Client: A methionine on one of the target's helices lies against the binder's second helix, with phenylalanines and lysines elsewhere in the site. The target is a gliding motility-associated protein GldM N-terminal domain-containing protein from a Flavobacteriales bacterium, and the design is a 93-residue minibinder.

Target sequence: MKLKLSVLLVAVSIVFACKNNREENTIKIDQLIYLHQQIENKFMDIDSVNLFLVYTKMTNDLKEIHYFTDSMDVETVNKITQAYQHLATFTEATQQFPIISTELIHSKKQLNNFKQDVSVGLIETAKFHDIYNEEQQILLNLNDILDSTFSNIHSKMIETENNYPIVDSIVEHFKQIKITNSVNQ

Starting binder: MSEEKLEEVSKFFENAGSQWVGQFDVIRVLFNIKKNNPDVLDEEKYEELMEKVNALDLEDIKELFFKVIELVENGESDEVIAKTVEDFLKEKE

Predicted starting complex, target first:
């Protein structure tokens, strides 16, 4: 009788410990889901249309400059380089943008599936830690890209847009030279 | 969005590579509706619409994008915008 009661008490204690483990692990996954939401909110604040418009304008201007001139003096090259100094940043940002979008969608699905699997007891403890660390690293990497490549991206766009008259003036100047040279030929 | 910016966006769609930009901008509008007005657009419906927007081809996303931009610029309600997107996507099924 005493041995049977002790076995029952141990069995009940084991069931409560397993239930508490699932609840703790679900709370940890909710912390990752919250981190995902913060990253997604940052990403969705980016004006992607304007980013691509600025990038496209800059690249079209540079193509036009090459088309209309054989060479430029150093002063003119420096003006263009300074006016469009963020081109490398916008190039990287436009390349990374659809990748980040896809990764955020995948991460959300993976986190929800992970939470479901934990809640129904499909994930053993060692596997839980491996998956948790992997998903956390994905989110930290996405956040690092947003804080680096996209740092101050809206102010960089405004700065670049404010420089359009400088570049447009240069393009118009070289177009006029080409027209004049054609008439005198 | 100003008339000058709309003209720039129109010229942009004449060039290749604009499909994902249009898809994402529509999704961004829907995301903000869900965030600010979950009674109008809840998470489950947002996910459904997002997946359907991501499946649109260039011609369809171009049409939807300009419809959405016009509604936003006119100050239309989140209910009107979300319903317009939903109705457009149902028509394309």
């Amino acid at each position: 009788m005493k041995l049977k009661l002790s076995v029952l008490l141990v069995a009940v204690s084991i069931v409560f410990a397993c239930k508490n483990n699932r609840e703790e692990n679900t709370i940890k996954i909710d912390q990752l889901i919250y981190l995902h939401q913060q990253i997604e909110n940052k990403f969705m604040d980016i004006d992607s249309v304007n980013l691509f418009l600025v990038y496209t304008k800059m690249t079209n201007d540079l193509k036009e400059i090459h088309y209309f001139t054989d060479s430029m003096d150093v002063e003119t090259v420096n003006k263009i380089t300074q006016a469009y100094q963020h081109l490398a940043t916008f190039t990287e940002a436009t390349q990374q943008f659809p990748i980040i979008s896809t990764e955020l969608i995948h991460s959300k699905k993976q986190l929800n599936n992970f939470k479901q699997d934990v809640s129904v007891g499909l994930i053993e403890t060692a596997k839980f830690h491996d998956i948790y660390n992997e998903e956390q690293q994905i989110l930290l990497n996405l956040n690092d890209i947003l804080d680096s490549t996209f740092s101050n991206i809206h102010s960089k766009m405004i700065e670049t847009e404010n420089n359009y008259p400088i570049v447009d003036s240069i393009v118009e100047h070289f177009k006029q030279i080409k027209i004049t040279n054609s008439v005198n030929q | 969005m100003s008339e000058e910016k709309l003209e720039e966006v129109s010229k942009f769609f004449e060039n290749a590579g604009s499909q994902w930009v249009g898809q994402f901008d529509v999704i961004r509008v829907l995301f903000n509706i869900k965030k600010n007005n979950p009674d109008v657009l809840d998470e489950e419906k947002y996910e459904e619409l997002m997946e359907k927007v991501n499946a649109l081809d260039l011609e369809d996303i171009k049409e939807l994008f300009f419809k959405v931009i016009e509604l936003v610029e006119n100050g239309e309600s989140d209910e009107v915008i979300a319903k317009t997107v939903e109705d457009f996507l149902k028509e394309k099924e």

Consultant: That methionine is the target's Met44. Every structure and binding effect we discuss is a computed prediction, not a measurement. Each mutant is built on the best design so far and compared with it.

Client: Binder Phe65, in the fourth helix, rests against target Val49. What does Phe65Leu do?

Consultant: The mutant is predicted to bind much worse. Leucine makes no lasting target contact, and binder Lys5 loses its hydrogen bond to target Asn50. The smaller side chain probably cannot span the gap, so Phe65 stays.

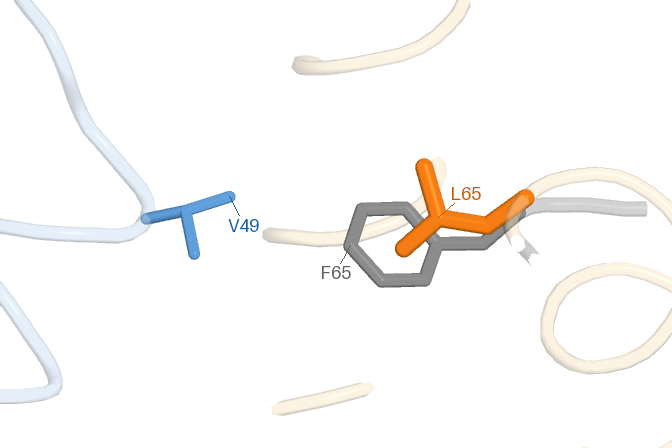
Phe65Leu near target Val49, with the old side chain gray, the new one orange and target residues blue. Dashes in these pictures mark polar contacts in a single prediction; a bond that most other predictions lack is treated as absent in the text.

Client: In the second helix, binder Arg28 lies against target Met44 and hydrogen-bonds to the backbone of Met44 and Asp45. And with Arg28Met?

Consultant: The modelled interaction gets far weaker, and no reliable binding arrangement emerges. Methionine is long but uncharged, which may suit this spot beside the target's acidic Asp45 and Asp47 poorly. Arginine remains.

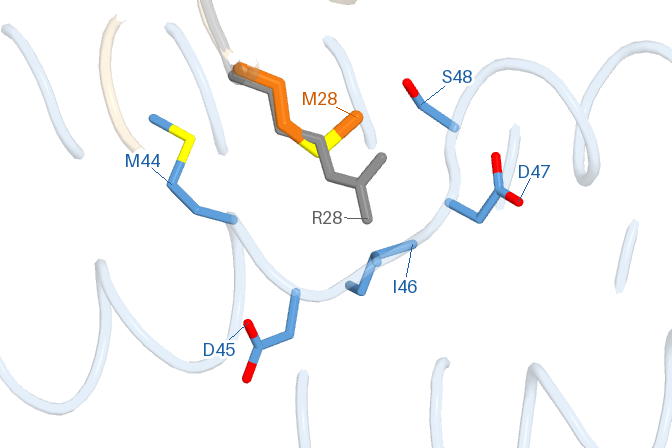
Arg28Met overlaid on the earlier design's pose, beside target residues Met44 to Ser48.

Client: One turn along, binder Phe31 touches target Glu40 and Met44. How does Phe31Met fare?

Consultant: It is predicted to bind much worse, with no dependable placement on the target. A flexible chain presumably cannot replace the broad, flat ring, so we keep Phe31.

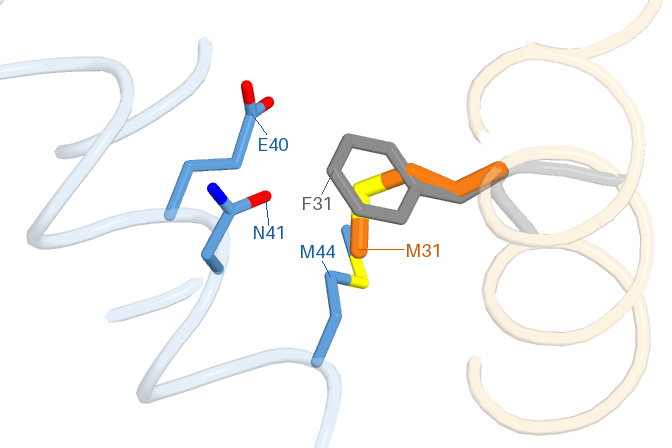
Phe31Met overlaid on the earlier design's pose, with target Glu40, Asn41 and Met44.

Client: Binder Gly17, in the second helix, only grazes target Phe52. What about Gly17Val?

Consultant: The modelled interaction gets weaker, and glycine stays. Valine finds no stable partner on the target. The contacts don't explain the loss, though a branched side chain might strain the binder's backbone here.

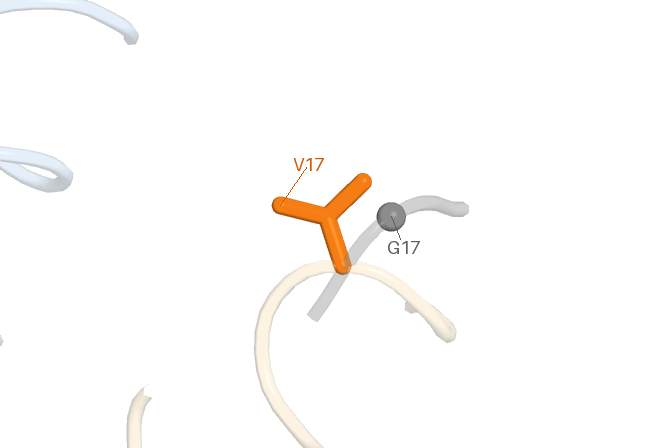
Gly17Val, with no target residue close enough to be drawn.

Client: Binder Phe24, in the same helix, nestles against target Phe43, Met44, Ser48 and Phe97. What happens with Phe24Gln?

Consultant: This mutant is predicted to bind much better and becomes the best design so far. Glutamine retains the Phe97 contact, gives up the others and hydrogen-bonds to target Ser101. Binder Asp25 also ends up near the like-charged target Asp47. A slimmer side chain with a polar tip seems to suit this partly polar spot, despite touching less of it.

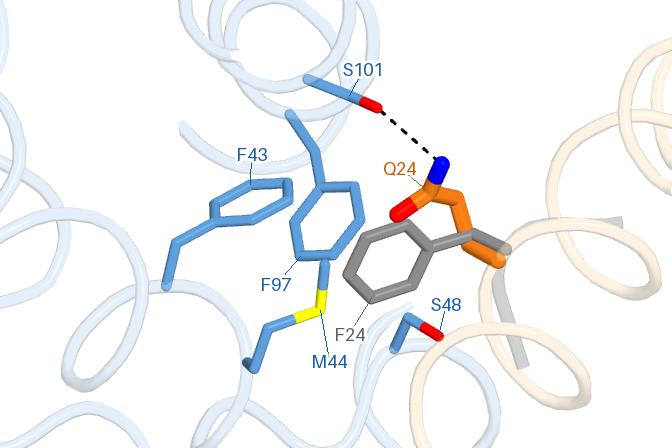
Phe24Gln among target Phe43, Met44, Ser48, Phe97 and Ser101.

Client: In the third helix, binder Met50 leans on target Ile105. What does Met50Tyr give?

Consultant: A weaker modelled interaction, so methionine stays. Tyrosine still touches Ile105 and hydrogen-bonds to target Ser101. Binder Glu43 now packs against target Lys108, but binder Glu47 loses its salt bridge to that lysine. The loss may offset what the ring adds.

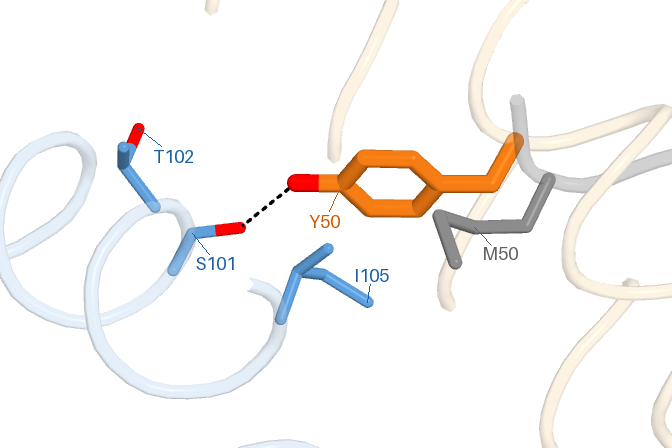
Met50Tyr beside target Ser101, Thr102 and Ile105.

Client: Binder Phe12, in the first helix, now touches target Phe52. How about Phe12Met?

Consultant: It is predicted to bind better, and it joins Gln24 in the best design so far. Methionine reaches both Phe52 and Leu53 of the target. Binder Ser18 also meets Phe52, and the backbone of binder Val21 hydrogen-bonds to target Ser48. A flexible hydrophobic chain may let the helices settle more snugly.

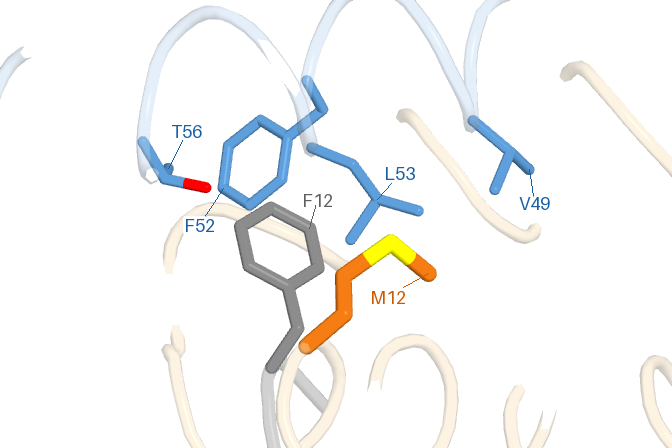
Phe12Met with target Val49, Phe52, Leu53 and Thr56.

Client: Binder Val53, in the third helix, has no persistent contact with the target. Does Val53Thr matter?

Consultant: The modelled interaction is essentially unchanged, and valine stays. Threonine is similar in shape and also sits clear of the target, which probably explains it.

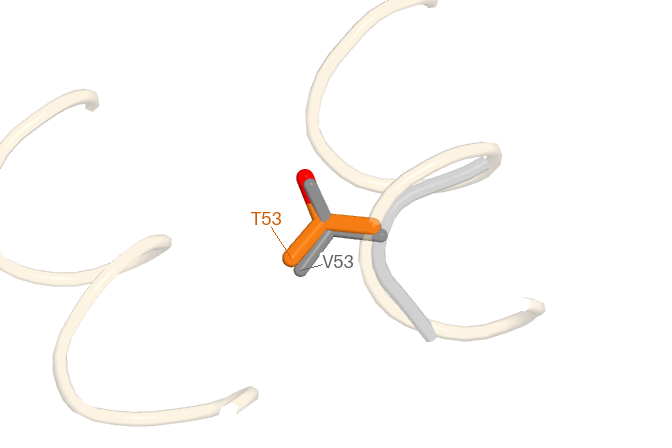
Val53Thr, with no target residue near enough to appear.

Client: Binder Met50 still rests on target Ile105. What does Met50Tyr do with Met12 present?

Consultant: Here it is predicted to bind about as well as the best design so far. Tyrosine keeps Ile105 and hydrogen-bonds to both the side chain and backbone of target Ser101. Again binder Glu43 packs against target Lys108 while binder Glu47 loses its salt bridge. The added backbone bond might even out the trade, but neither background favors tyrosine, so Met50 remains.

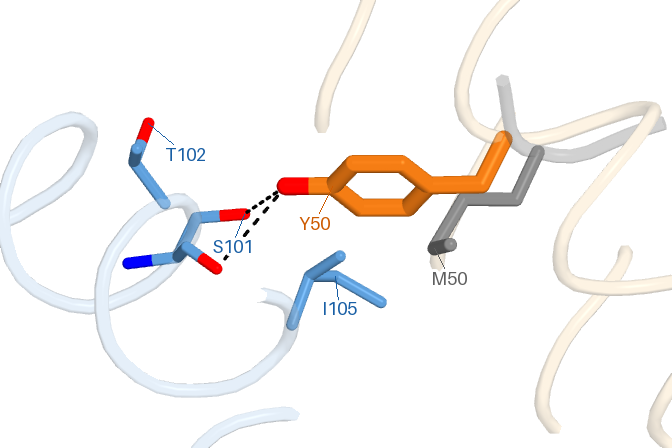
Met50Tyr in the Met12 design, next to target Ser101, Thr102 and Ile105.

Client: Binder Lys34, in the second helix, sits near another positive charge, target Lys108. And Lys34Asn?

Consultant: Predicted binding hardly moves. Asparagine removes the like-charge pairing but forms no lasting contact. The repulsion was probably mild, since lysines can bend apart into water. Lys34 is retained.

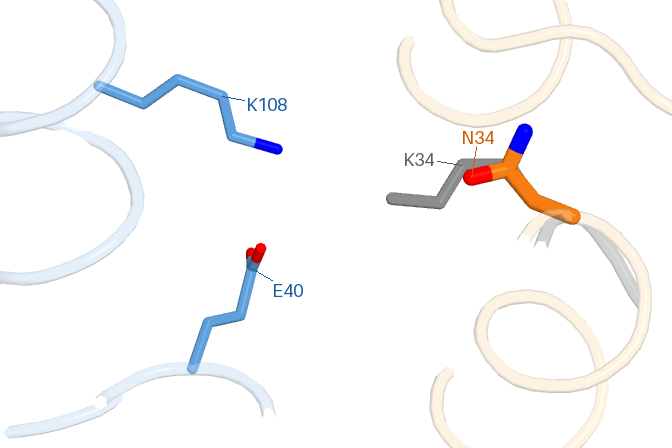
Lys34Asn near target Glu40 and Lys108.

Client: Binder Arg28 still touches target Met44 and bonds to the backbone of Met44 and Asp45. What of Arg28Lys?

Consultant: The modelled interaction holds about level, and arginine stays. Lysine lies against Met44 without those hydrogen bonds. Binder Val21 loses its hold on target Ser48, while binder Asp25 no longer sits close to target Asp47. Set beside the methionine result, this suggests positive charge matters more than those particular bonds.

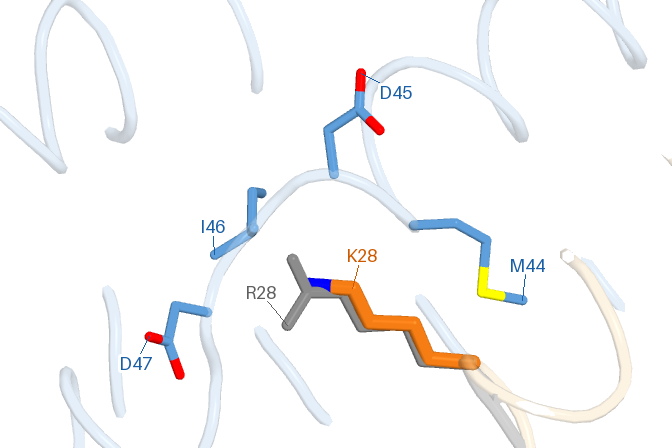
Arg28Lys alongside target Met44, Asp45, Ile46 and Asp47.

Client: And Arg28Gly, replacing that same arginine at target Met44 and Asp45?

Consultant: It is predicted to bind far worse, without a trustworthy docked structure, and is set aside. Glycine offers neither charge nor a side chain to cover Met44, and it may also loosen the helix.

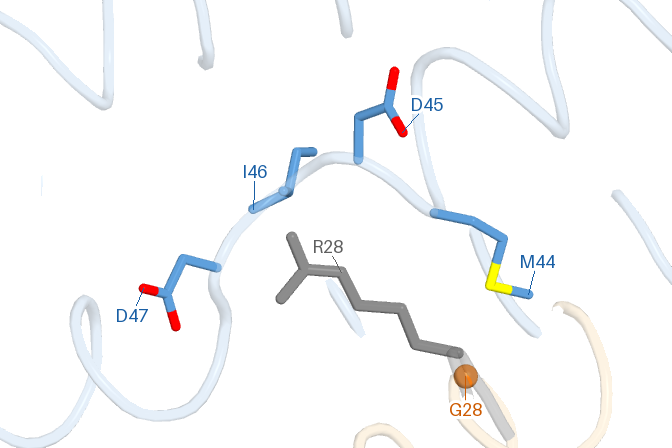
Arg28Gly facing target Met44, Asp45, Ile46 and Asp47.

Client: Binder Asp25, in the second helix, touches target Val49 and lies near the negative Asp47. What comes of Asp25Phe?

Consultant: The modelled interaction gets much weaker, and the complex has no clear arrangement. Although the repulsion is gone, the ring may be too bulky for the space by Val49. Aspartate stays.

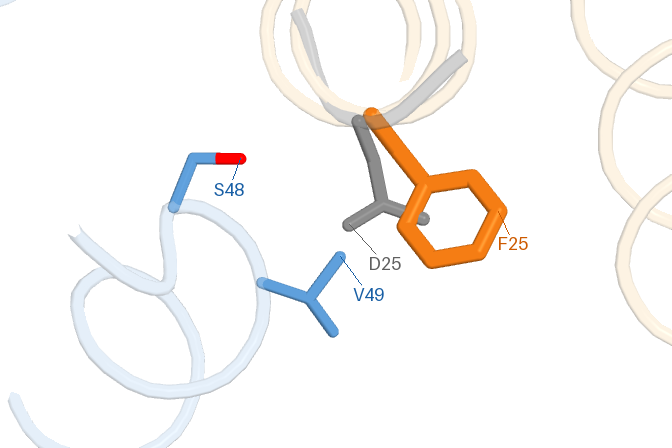
Asp25Phe overlaid on the earlier design's pose, with target Ser48 and Val49.

Client: In the third helix, binder Glu51 forms a salt bridge with target Lys109. How does Glu51Met compare?

Consultant: Predicted binding is much the same, so the substitution isn't adopted. Methionine gives up the bridge and touches target Ile105 instead. Either the new contact compensates or the bridge contributes little.

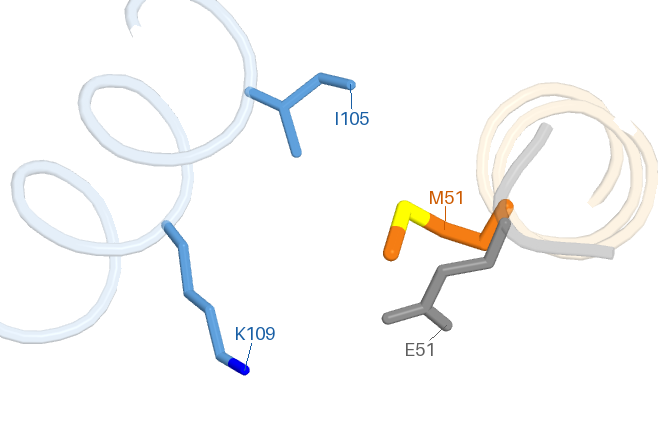
Glu51Met with target Ile105 and Lys109.

Client: Binder Phe31 now lies across target Glu40, Asn41 and Met44. What about Phe31Tyr?

Consultant: No real change in the modelled interaction, and Phe31 stays. Tyrosine preserves those contacts and adds a hydrogen bond to Asn41. Given the methionine result, the aromatic ring appears to be what counts; the hydroxyl may simply trade water for a similar partner.

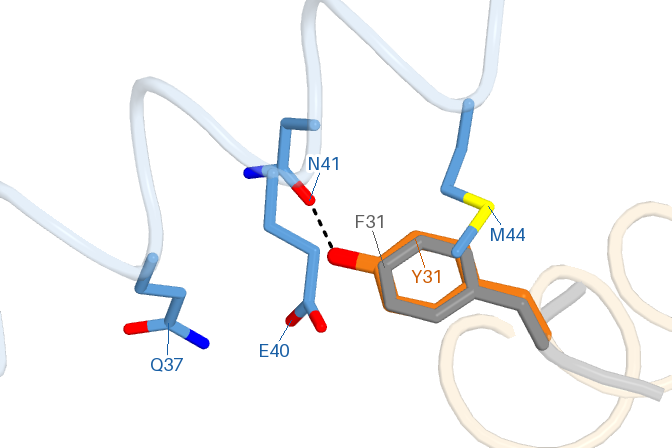
Phe31Tyr against target Gln37, Glu40, Asn41 and Met44.

Client: Back at binder Glu51 and its bridge to target Lys109, what does Glu51Val do?

Consultant: It is predicted to bind about equally well and isn't carried forward. Valine has no steady target contact to make up for the bridge, which suggests the bridge is dispensable.

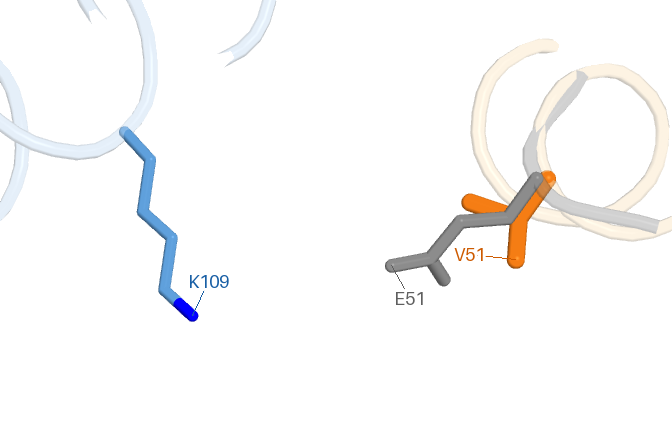
Glu51Val near target Lys109.

Client: And Glu51Gln, an uncharged lookalike of the glutamate that pairs with target Lys109?

Consultant: The modelled interaction stays about as strong, and glutamate remains. Glutamine makes no lasting contact, and binder Ile27 slips off target Met44. As with methionine and valine, the charge seems to matter little, perhaps because water screens it.

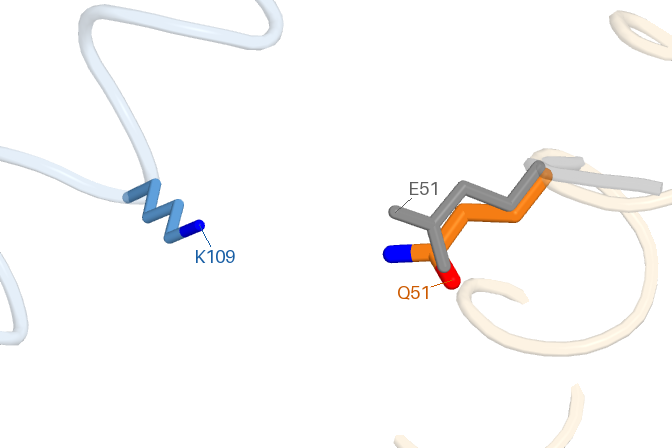
Glu51Gln near target Lys109.

Client: Binder Ile27, in the second helix, touches target Met44. What happens with Ile27Leu?

Consultant: Predicted binding is effectively unchanged, so isoleucine stays. Leucine doesn't hold the Met44 contact, and binder Arg28 stops packing there too, though it keeps its hydrogen bonds. That packing is probably a minor contribution.

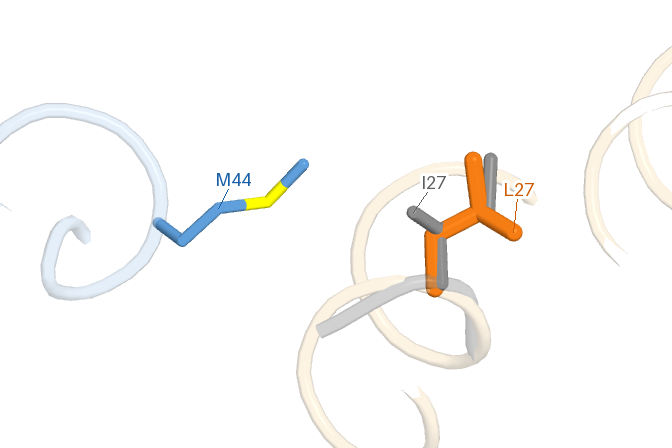
Ile27Leu beside target Met44.

Client: Which design comes out best overall?

Consultant: The one carrying Phe24Gln and Phe12Met. It is predicted to bind much better than the starting design, and its interface is modelled with confidence.

Final binder: MSEEKLEEVSKMFENAGSQWVGQQDVIRVLFNIKKNNPDVLDEEKYEELMEKVNALDLEDIKELFFKVIELVENGESDEVIAKTVEDFLKEKE

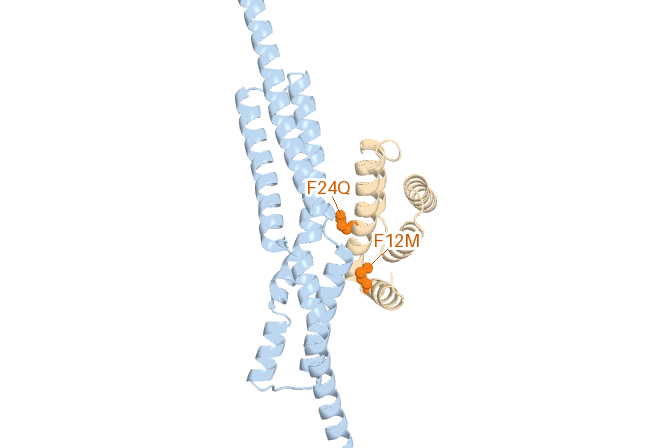
The whole final complex, with the target pale blue, the binder pale orange and the side chains changed from the start as orange spheres.

Client: So what does this target want from a binder?

Consultant: The predictions favor an aromatic ring at binder position 31, over target Glu40, Asn41 and Met44, and a long, positive side chain at 28, beside target Met44 and Asp45. They prefer glutamine to phenylalanine at 24, reaching target Phe97 and Ser101, and methionine to phenylalanine at 12, against target Phe52 and Leu53. They also favor keeping binder Phe65 and Asp25 at target Val49.

Binder positions 27, 34, 51 and 53 tolerate the substitutions tried without a predicted gain, and tyrosine at 50 breaks even at best. The predictions argue against methionine or glycine at 28, methionine at 31, leucine at 65, valine at 17 and a bulky ring at 25.